# Reshaping a nanobody against a peptidylprolyl isomerase

The target is a peptidylprolyl isomerase from a Vulcanimicrobiota bacterium, possibly just one domain of it. The site is mostly loops, around Thr72, Gln90, Pro114 and the C-terminal tail, plus a strand carrying Leu40 and a helix carrying Pro93.

Target: MLEKAVAPQVKVSDADVKAYFDKNHALFDKPEQVKARHILVADAKTAQTVLAKLKADASDANWLALAKQYSTDPSTKDKGGDLGYFGRGQMVPAFQDAAFGAKVGQIVGPVKSPFGYHVIQVEDKKPATKATFANTKDQIKTQLTQQQEAQQVPLFLQQLRSNAKIDVSDDRYKDAFPPPVTPAPVTSTAPAPAATK

Starting nanobody: QVQLQESGGGLVQAGGSLRLSCAASGSELSRNVITWYRQAPGKQREWVATMSSGGEIEYASSVEGRFTLSRDNAKNTVYLQMNSLKPEDTAVYYCNLWYGRGEYWGQGTQVTVSS

Predicted structure:
């Protein structure tokens, strides 16, 4: 008999997936994200100098050189000021508003923050996406099925089985997996993101 | 060497209060930028509050009006007073120090707010 029939669809029905989504849909939303780089300096005059130099030559090589030369941000000065992607709530308000308000490719500044003055370039933007049942159901079903195959059923998912009137007398599937979450950072001595400057 | 030690975390019921401390050695907090971050399991690290070297304070909108950042220069310690705590405040709280050209982190203190 087929392996797919053993992956117990009776244990993880479409109703189970729907109930899980209805209760947990916000966990699958992806926030708006910005990818940016910055050079942080102590005073506005230096920031204006750096801004002028970057507007004249916005190459990665020049970002690398100027960040190493001018930036006081120890986390990014040797990486051309790279901050990677970040969402709202990760940076101080002035920096966040400038980065999310700029267009892709735009260099803005000086932006004053408690850390000094920033020159910021937005390199990319990812729009916020709201989870729908259609775009999450396969992921949810896979996660719930994997959890049941590992013979662990968290209390929440067991409630979903009870609400969907699923018979779980097949003992290895009495628990359900927890909601998917953004993984915690696995590192480090240098916290990401340093961009709260 | 600069070292930071957070303390004051624990378990508290919703509506309760905690005071976190960040004690520094090897630097003077009064001349530096001090930031609190927090991170819940599976979430990105969130900015909470910053005190500039001049003593100006900014708060994240999610905590403004409930959290108060203060400094005791004699003890070289920064405090985060957390009032009206909510379950969504549950996280590991990290103290961050910007000193000279360095950035330093404590090991974090767990705050758990039960319903």
């Amino acid at each position: 008999m087929l392996e797919k029939a053993v992956a117990p669809q009776v244990k993880v029905s479409d109703a189970d997936v729907k109930a899980y989504f209805d209760k947990n849909h916000a966990l699958f939303d992806k926030p708006e994200q910005v990818k940016a780089r910055h050079i942080l300096v102590a005073d506005a005059k230096t920031a204006q100098t750096v801004l002028a130099k970057l507007k004249a030559d916005a190459s990665d090589a020049n970002w690398l050189a100027l960040a190493k030369q001018y930036s006081t941000d120890p986390s990014t000065k040797d990486k051309g000021g790279d901050l990677g992607y970040f969402g709202r709530g990760q940076m101080v308000p002035a920096f966040q508003d400038a980065a999310f308000g700029a267009k892709v490719g735009q260099i803005v500044g000086p932006v004053k923050s408690p850390f000094g003055y920033h020159v910021i370039q937005v390199e990319d933007k990812k729009p916020a996406t709201k989870a729908t049942f259609a775009n999450t159901k396969d992921q949810i079903k896979t996660q719930l099925t994997q959890q049941q195959e590992a013979q662990q059923v968290p209390l929440f998912l067991q409630q979903l089985r009870s609400n969907a009137k699923i018979d779980v007398s097949d003992d290895r599937y009495k628990d359900a997996f927890p909601p998917p979450v953004t993984p915690a950072p696995v590192t480090s001595t240098a916290p990401a993101p340093a961009a709260t400057k | 060497q600069v070292q930071l030690q957070e303390s004051g975390g624990g378990l508290v019921q919703a509506g309760g209060s905690l005071r976190l401390s960040c004690a520094a050695s090897g630097s003077e907090l009064s001349r530096n930028v001090i930031t609190w971050y927090r991170q819940a399991p599976g979430k990105q690290r969130e900015w909470v509050a910053t005190m500039s070297s001049g003593g100006e304070i900014e708060y994240a909108s999610s905590v403004e009006g409930r959290f108060t950042l203060s400094r005791d220069n004699a003890k070289n310690t920064v405090y985060l007073q957390m009032n009206s705590l909510k379950p969504e405040d549950t996280a590991v709280y990290y103290c961050n120090l910007w000193y000279g050209r360095g950035e330093y982190w404590g090991q974090g203190t767990q705050v758990t707010v039960s319903s």

Residues are numbered sequentially along each chain. All structures and binding effects here come from computation, with nothing measured. Each step builds on the current lead, the best design so far.

## Step 1: Ser52 to Asp, Trp98 to Phe, Arg101 to Tyr, Glu103 to Thr

The binder's Ser52 touches target Pro114, and Trp98 covers a patch around Phe115. Arg101 hydrogen-bonds to the target's Ser71 backbone, and Glu103 pairs with its Lys197. Should these swaps enhance or reduce affinity?

Prediction: Reduce it sharply.

No reliable pose emerges, so blame is hard to assign. The starting design stays.

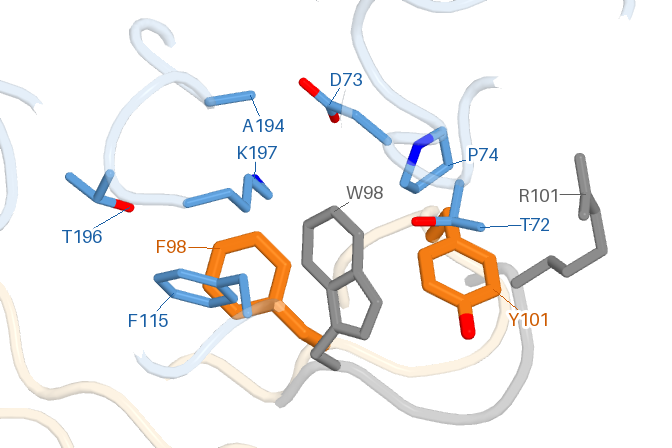
Trp98 to Phe and Arg101 to Tyr overlaid on the earlier pose near target Thr72 and Phe115, with old side chains gray, new ones orange and target residues blue. These views use one predicted model apiece and draw its polar contacts as dashes; the text follows the consensus of the predictions, so the two can differ.

## Step 2: Val33 to Trp

The binder's Val33, in CDR1, rests against target Pro114 and Phe115. What is the expected effect on binding?

Prediction: Greatly diminished.

The model cannot place this variant confidently, and it is dropped. Tryptophan is probably too bulky for the space valine fills.

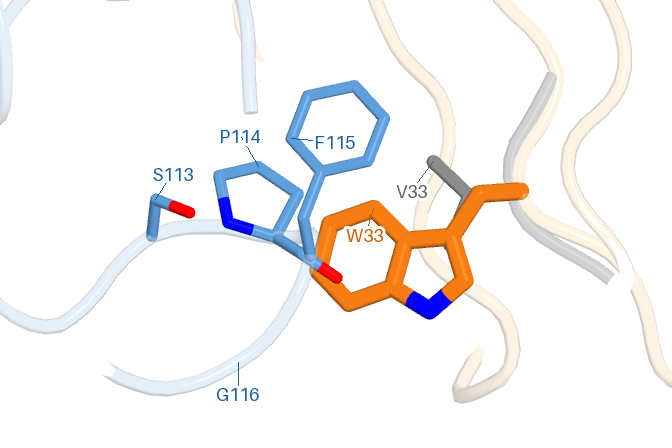
Val33 to Trp overlaid on the earlier pose, beside target Pro114 and Phe115.

## Step 3: Trp98 to Phe

The binder's Trp98, in CDR3, touches target Leu40, Thr72, Asp73, Pro74, Phe115 and Lys197. Is the variant tighter or looser?

Prediction: Much tighter.

Phe98 keeps the hydrophobic partners, Leu40 and Phe115, while the binder's Ser52 eases off Pro114. The smaller ring may fit without crowding the target's Thr72 loop. This becomes the current lead.

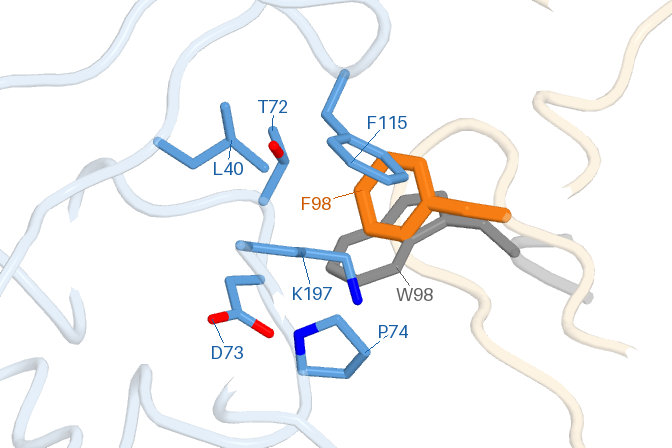
Trp98 to Phe among target Leu40, Thr72, Asp73, Pro74, Phe115 and Lys197.

## Step 4: Thr35 to Val, Gly100 to Arg

The binder's Thr35 grazes target Phe115, and Gly100 grazes target Thr72. What's the verdict?

Prediction: Unfavorable, with weaker binding.

Val35 settles against Phe115, but Arg100 adds little, and the binder's Arg101 loses its hydrogen bond to target Ser71. That loss may outweigh the new packing. Neither swap is kept.

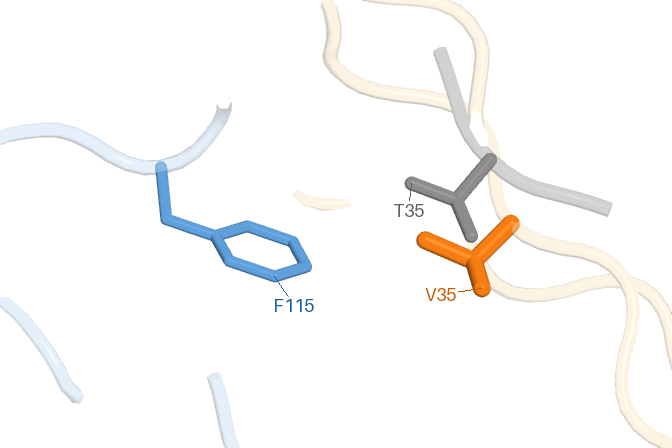
Thr35 to Val beside target Phe115.

## Step 5: Val33 to Pro, Ser52 to Asp, Arg101 to Met, Glu103 to Asp

The binder's Val33 and, faintly, Ser52 meet target Pro114. Arg101 bonds to target Ser71, and Glu103 lies against target Pro74. Is binding lower or higher?

Prediction: Far lower.

No dependable pose is found, and the lead stands. Proline could distort CDR1, but any of the swaps might contribute.

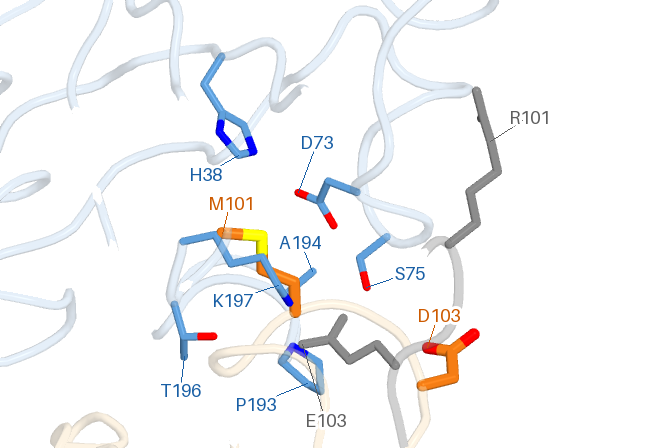
Arg101 to Met and Glu103 to Asp overlaid on the earlier pose, near target Asp73, Ser75 and Lys197.

## Step 6: Glu58 to Ser, Phe98 to Tyr, Gly100 to Leu, Gly102 to Arg

The binder's Phe98 sits on target Leu40 and Phe115. Glu58 brushes the target's Pro93 and Pro114, Gly100 its Thr72, and Gly102 its Pro74. Is the variant better, worse or the same?

Prediction: Much worse.

Its placement is uncertain, and it is discarded. Losing both glycines may restrict CDR3, and tyrosine's hydroxyl may suit the greasy patch poorly.

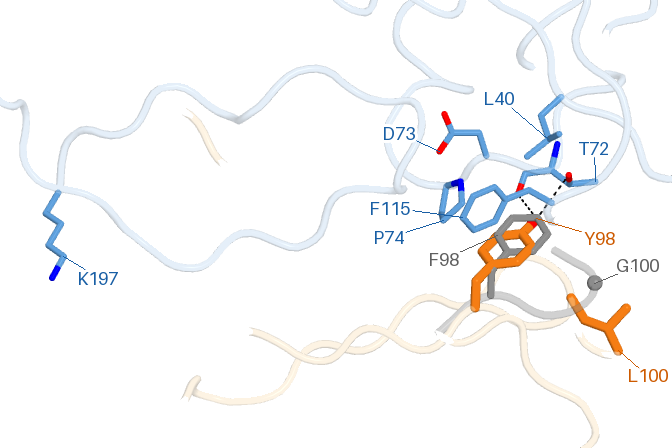
Phe98 to Tyr and Gly100 to Leu near target Leu40, Thr72 and Phe115.

## Step 7: Val33 to Tyr, Phe98 to Trp

The binder's Val33 and Phe98 both lean on target Phe115. Should this pair enhance or reduce affinity?

Prediction: Reduce it greatly.

The complex cannot be modelled with confidence, so the lead holds. Both swaps add bulk around the same target ring, which likely crowds it.

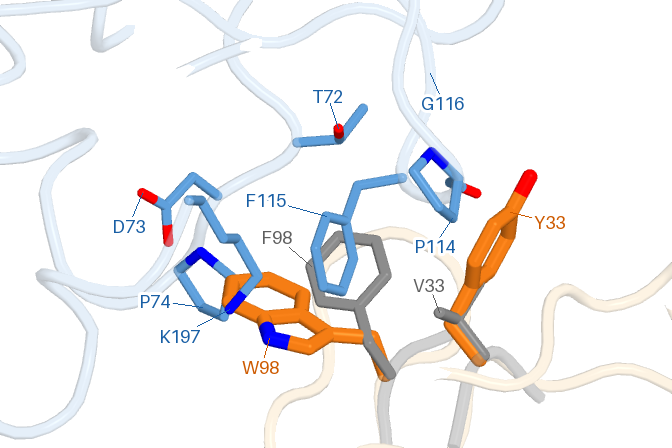
Val33 to Tyr and Phe98 to Trp overlaid on the earlier pose, near target Pro74, Pro114 and Phe115.

## Step 8: Ser52 to Asp, Arg101 to Asp

The binder's Ser52 only skims target Pro114. Arg101 bonds to the target's Ser71 backbone and touches Thr72, close to the positive Lys77. What should happen to binding?

Prediction: It is enhanced.

Asp52 presses against Pro114. Asp101 gives up the hydrogen bond but keeps Thr72 and removes the like-charge pairing with Lys77. Either change could explain the gain, and both enter the current lead.

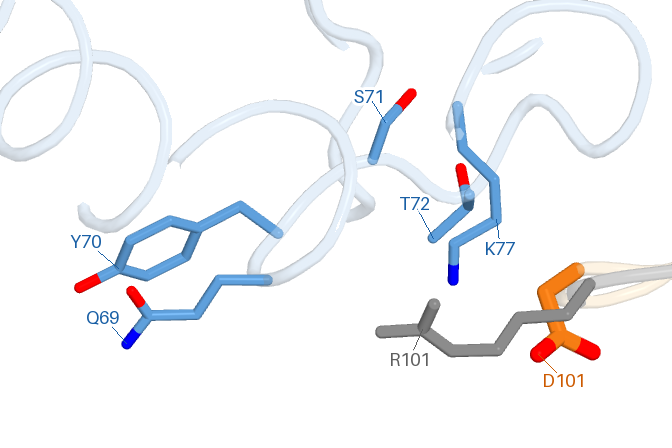
Arg101 to Asp near target Ser71, Thr72 and Lys77.

## Step 9: Phe98 to Trp

The binder's Phe98 still contacts target Leu40 and Phe115. Is this variant tighter or looser?

Prediction: Much looser.

Trp98 also reaches target Asp73 and Pro74, but the pose shifts. The binder's Val33, Arg45 and Trp47 lose their packing on target Pro114, Ala192 and Met91, respectively. The larger ring seems to buy local contact at the expense of the wider interface. Phe98 stays.

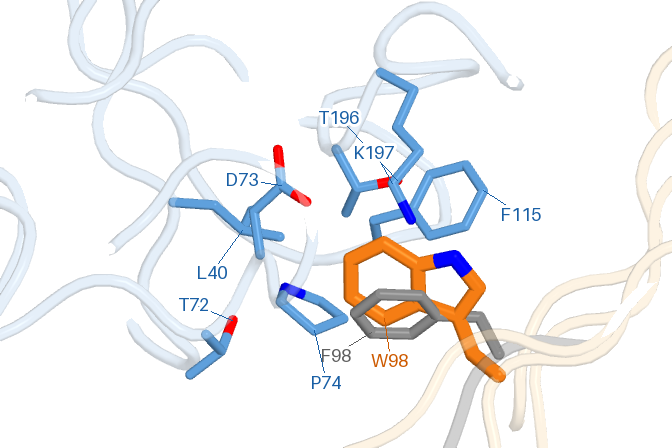
Phe98 to Trp near target Leu40, Asp73, Pro74 and Phe115, with the old binder overlaid on the new pose.

## Step 10: Phe98 to Trp, Tyr99 to Thr, Asp101 to Arg, Glu103 to Gln

The binder's Phe98 meets target Leu40 and Phe115, Asp101 meets Thr72, and Glu103 meets Pro74 near the negative Asp73. Tyr99 has no lasting contact. What's the verdict?

Prediction: Unfavorable, with weaker binding.

The pose moves again, plausibly because of Trp98. Arg101 and Gln103 make only glancing contacts. The binder's Glu58 gains target Pro93, but its Arg45 and Trp105 lose packing on the target's tail. The lead is unchanged.

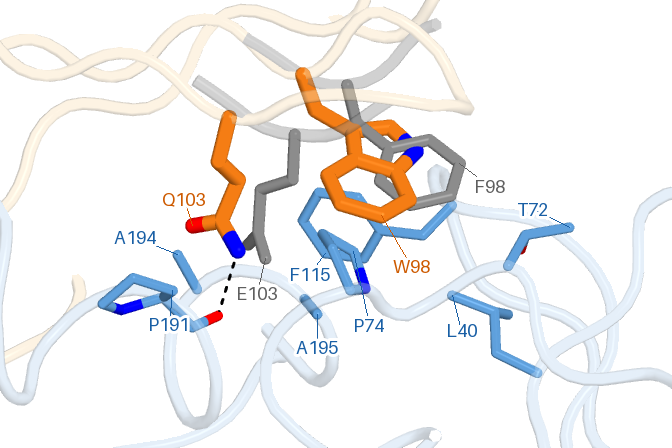
Phe98 to Trp and Glu103 to Gln near target Pro74, Phe115 and Ala194.

## Step 11: Asp52 to Gly, Asp101 to Ile

The binder's Asp52 lies against target Pro114, and Asp101 against target Thr72. Is binding lower or higher?

Prediction: Far lower.

With no trustworthy pose, the reason is uncertain. Glycine has no side chain to offer Pro114, and isoleucine may suit the polar surroundings of target Lys77 poorly. Both aspartates stay.

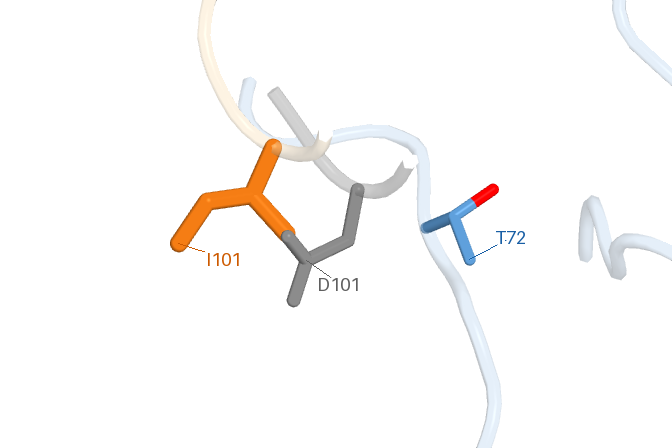
Asp101 to Ile beside target Thr72.

## Step 12: Leu29 to Val, Ser53 to Arg, Ile57 to Val, Gly102 to Ser

The binder's Leu29, Ser53 and Ile57 make no consistent target contact, while Gly102 grazes target Pro74. Is the variant better, worse or the same?

Prediction: Better.

The new residues engage the target no more than the old, though the binder's Glu58 now packs against target Pro93. The contacts don't clearly explain the gain. All four swaps join the current lead.

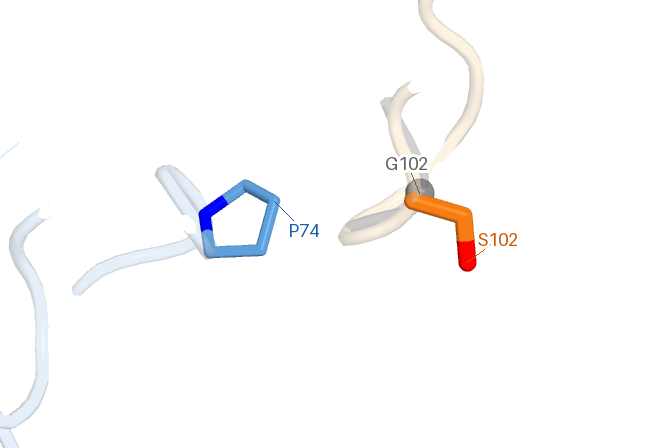
Gly102 to Ser beside target Pro74.

## Step 13: Phe98 to Val, Asp101 to Leu

The binder's Phe98 now touches target Leu40, Phe115 and Lys197, and Asp101 touches target Thr72. Should these swaps enhance or reduce affinity?

Prediction: Reduce it severely.

No convincing pose appears, and both are dropped. Valine may underfill the space, while leucine puts a greasy group in polar surroundings.

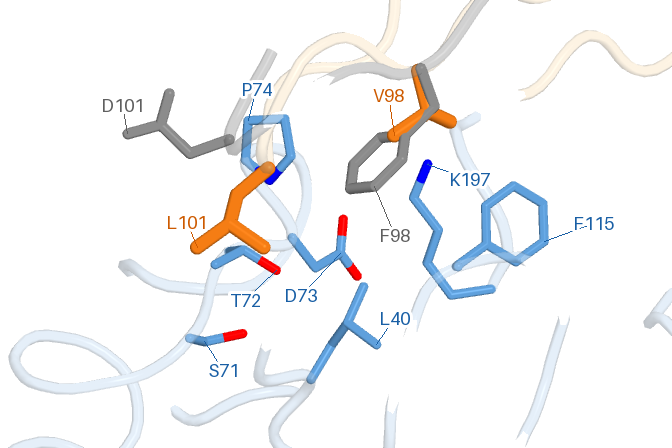
Phe98 to Val and Asp101 to Leu overlaid on the earlier pose, near target Leu40, Thr72 and Phe115.

## Step 14: Val33 to Ile, Gly100 to Tyr

The binder's Val33 sits against target Pro114 and Phe115, and Gly100 brushes target Thr72. What is the expected effect on binding?

Prediction: Diminished.

Ile33 keeps the same partners, and Tyr100 packs against Thr72, so the contacts don't explain the decline. Mild crowding or a stiffer CDR3 might. The lead stands.

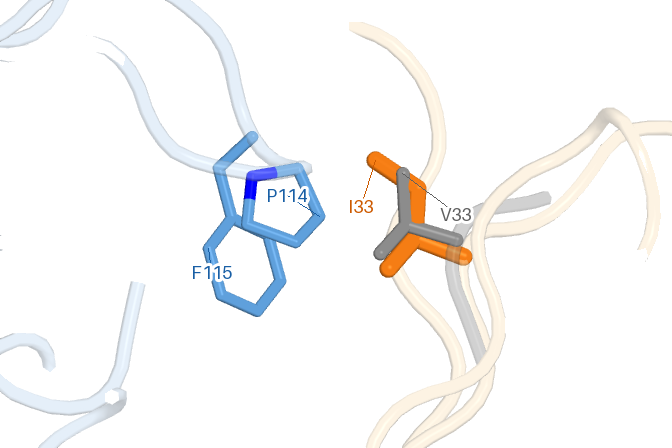
Val33 to Ile beside target Pro114 and Phe115.

## Step 15: Gly100 to Leu, Asp101 to Leu

The binder's Gly100 and Asp101 both face target Thr72, the glycine only lightly. Is this variant tighter or looser?

Prediction: Much looser.

The model finds no secure placement, and the variant is set aside. Lost flexibility, lost charge or both could be responsible.

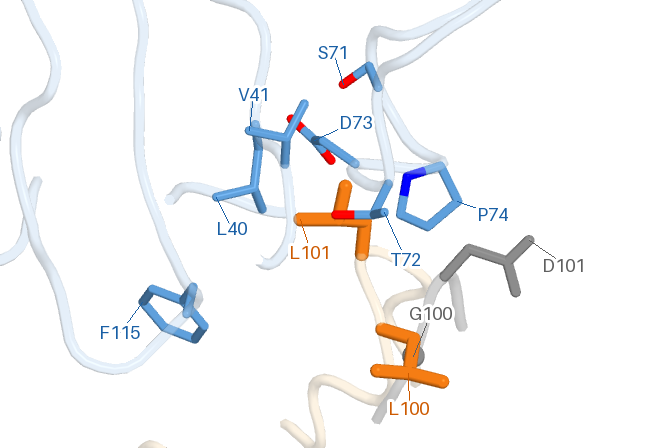
Gly100 to Leu and Asp101 to Leu overlaid on the earlier pose, near target Ser71, Thr72 and Asp73.

## What this target wants

The best design comes from step 12, with a confidently modelled interface and far better predicted binding than the start. It carries Val29, Asp52, Arg53, Val57, Phe98, Asp101 and Ser102.

Final nanobody: QVQLQESGGGLVQAGGSLRLSCAASGSEVSRNVITWYRQAPGKQREWVATMDRGGEVEYASSVEGRFTLSRDNAKNTVYLQMNSLKPEDTAVYYCNLFYGDSEYWGQGTQVTVSS

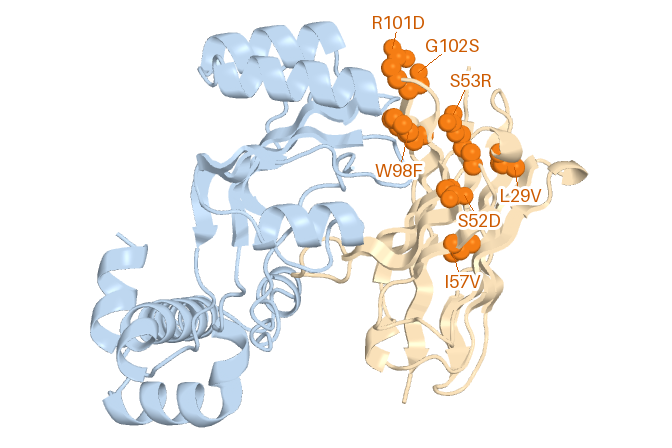
The final complex, with the target pale blue, the binder pale orange and side chains changed from the start as orange spheres.

The predictions favor a snug hydrophobic center: the binder's Phe98 against target Leu40 and Phe115, with a compact Val33 against Pro114 and Phe115. Nearby, binder Thr50 meets Pro114, Glu58 meets Pro93, and the acidic Glu103 forms a salt bridge with Lys197.

The framework, never varied here, supplies much of the remaining contact. The binder's aromatic Trp47 and polar Gln44 engage the target's Gly89 to Pro93 stretch. Its Tyr37 and Arg45 hydrogen-bond to the target's tail, while Trp105 packs against it.

The predictions also favor Asp52 together with Asp101, and keeping Gly100. They disfavor tryptophan at binder position 33 or 98, the clearest lessons from single swaps. Hydrophobic residues at 101 and replacements for Gly100 also fare poorly, though they appear only alongside other changes.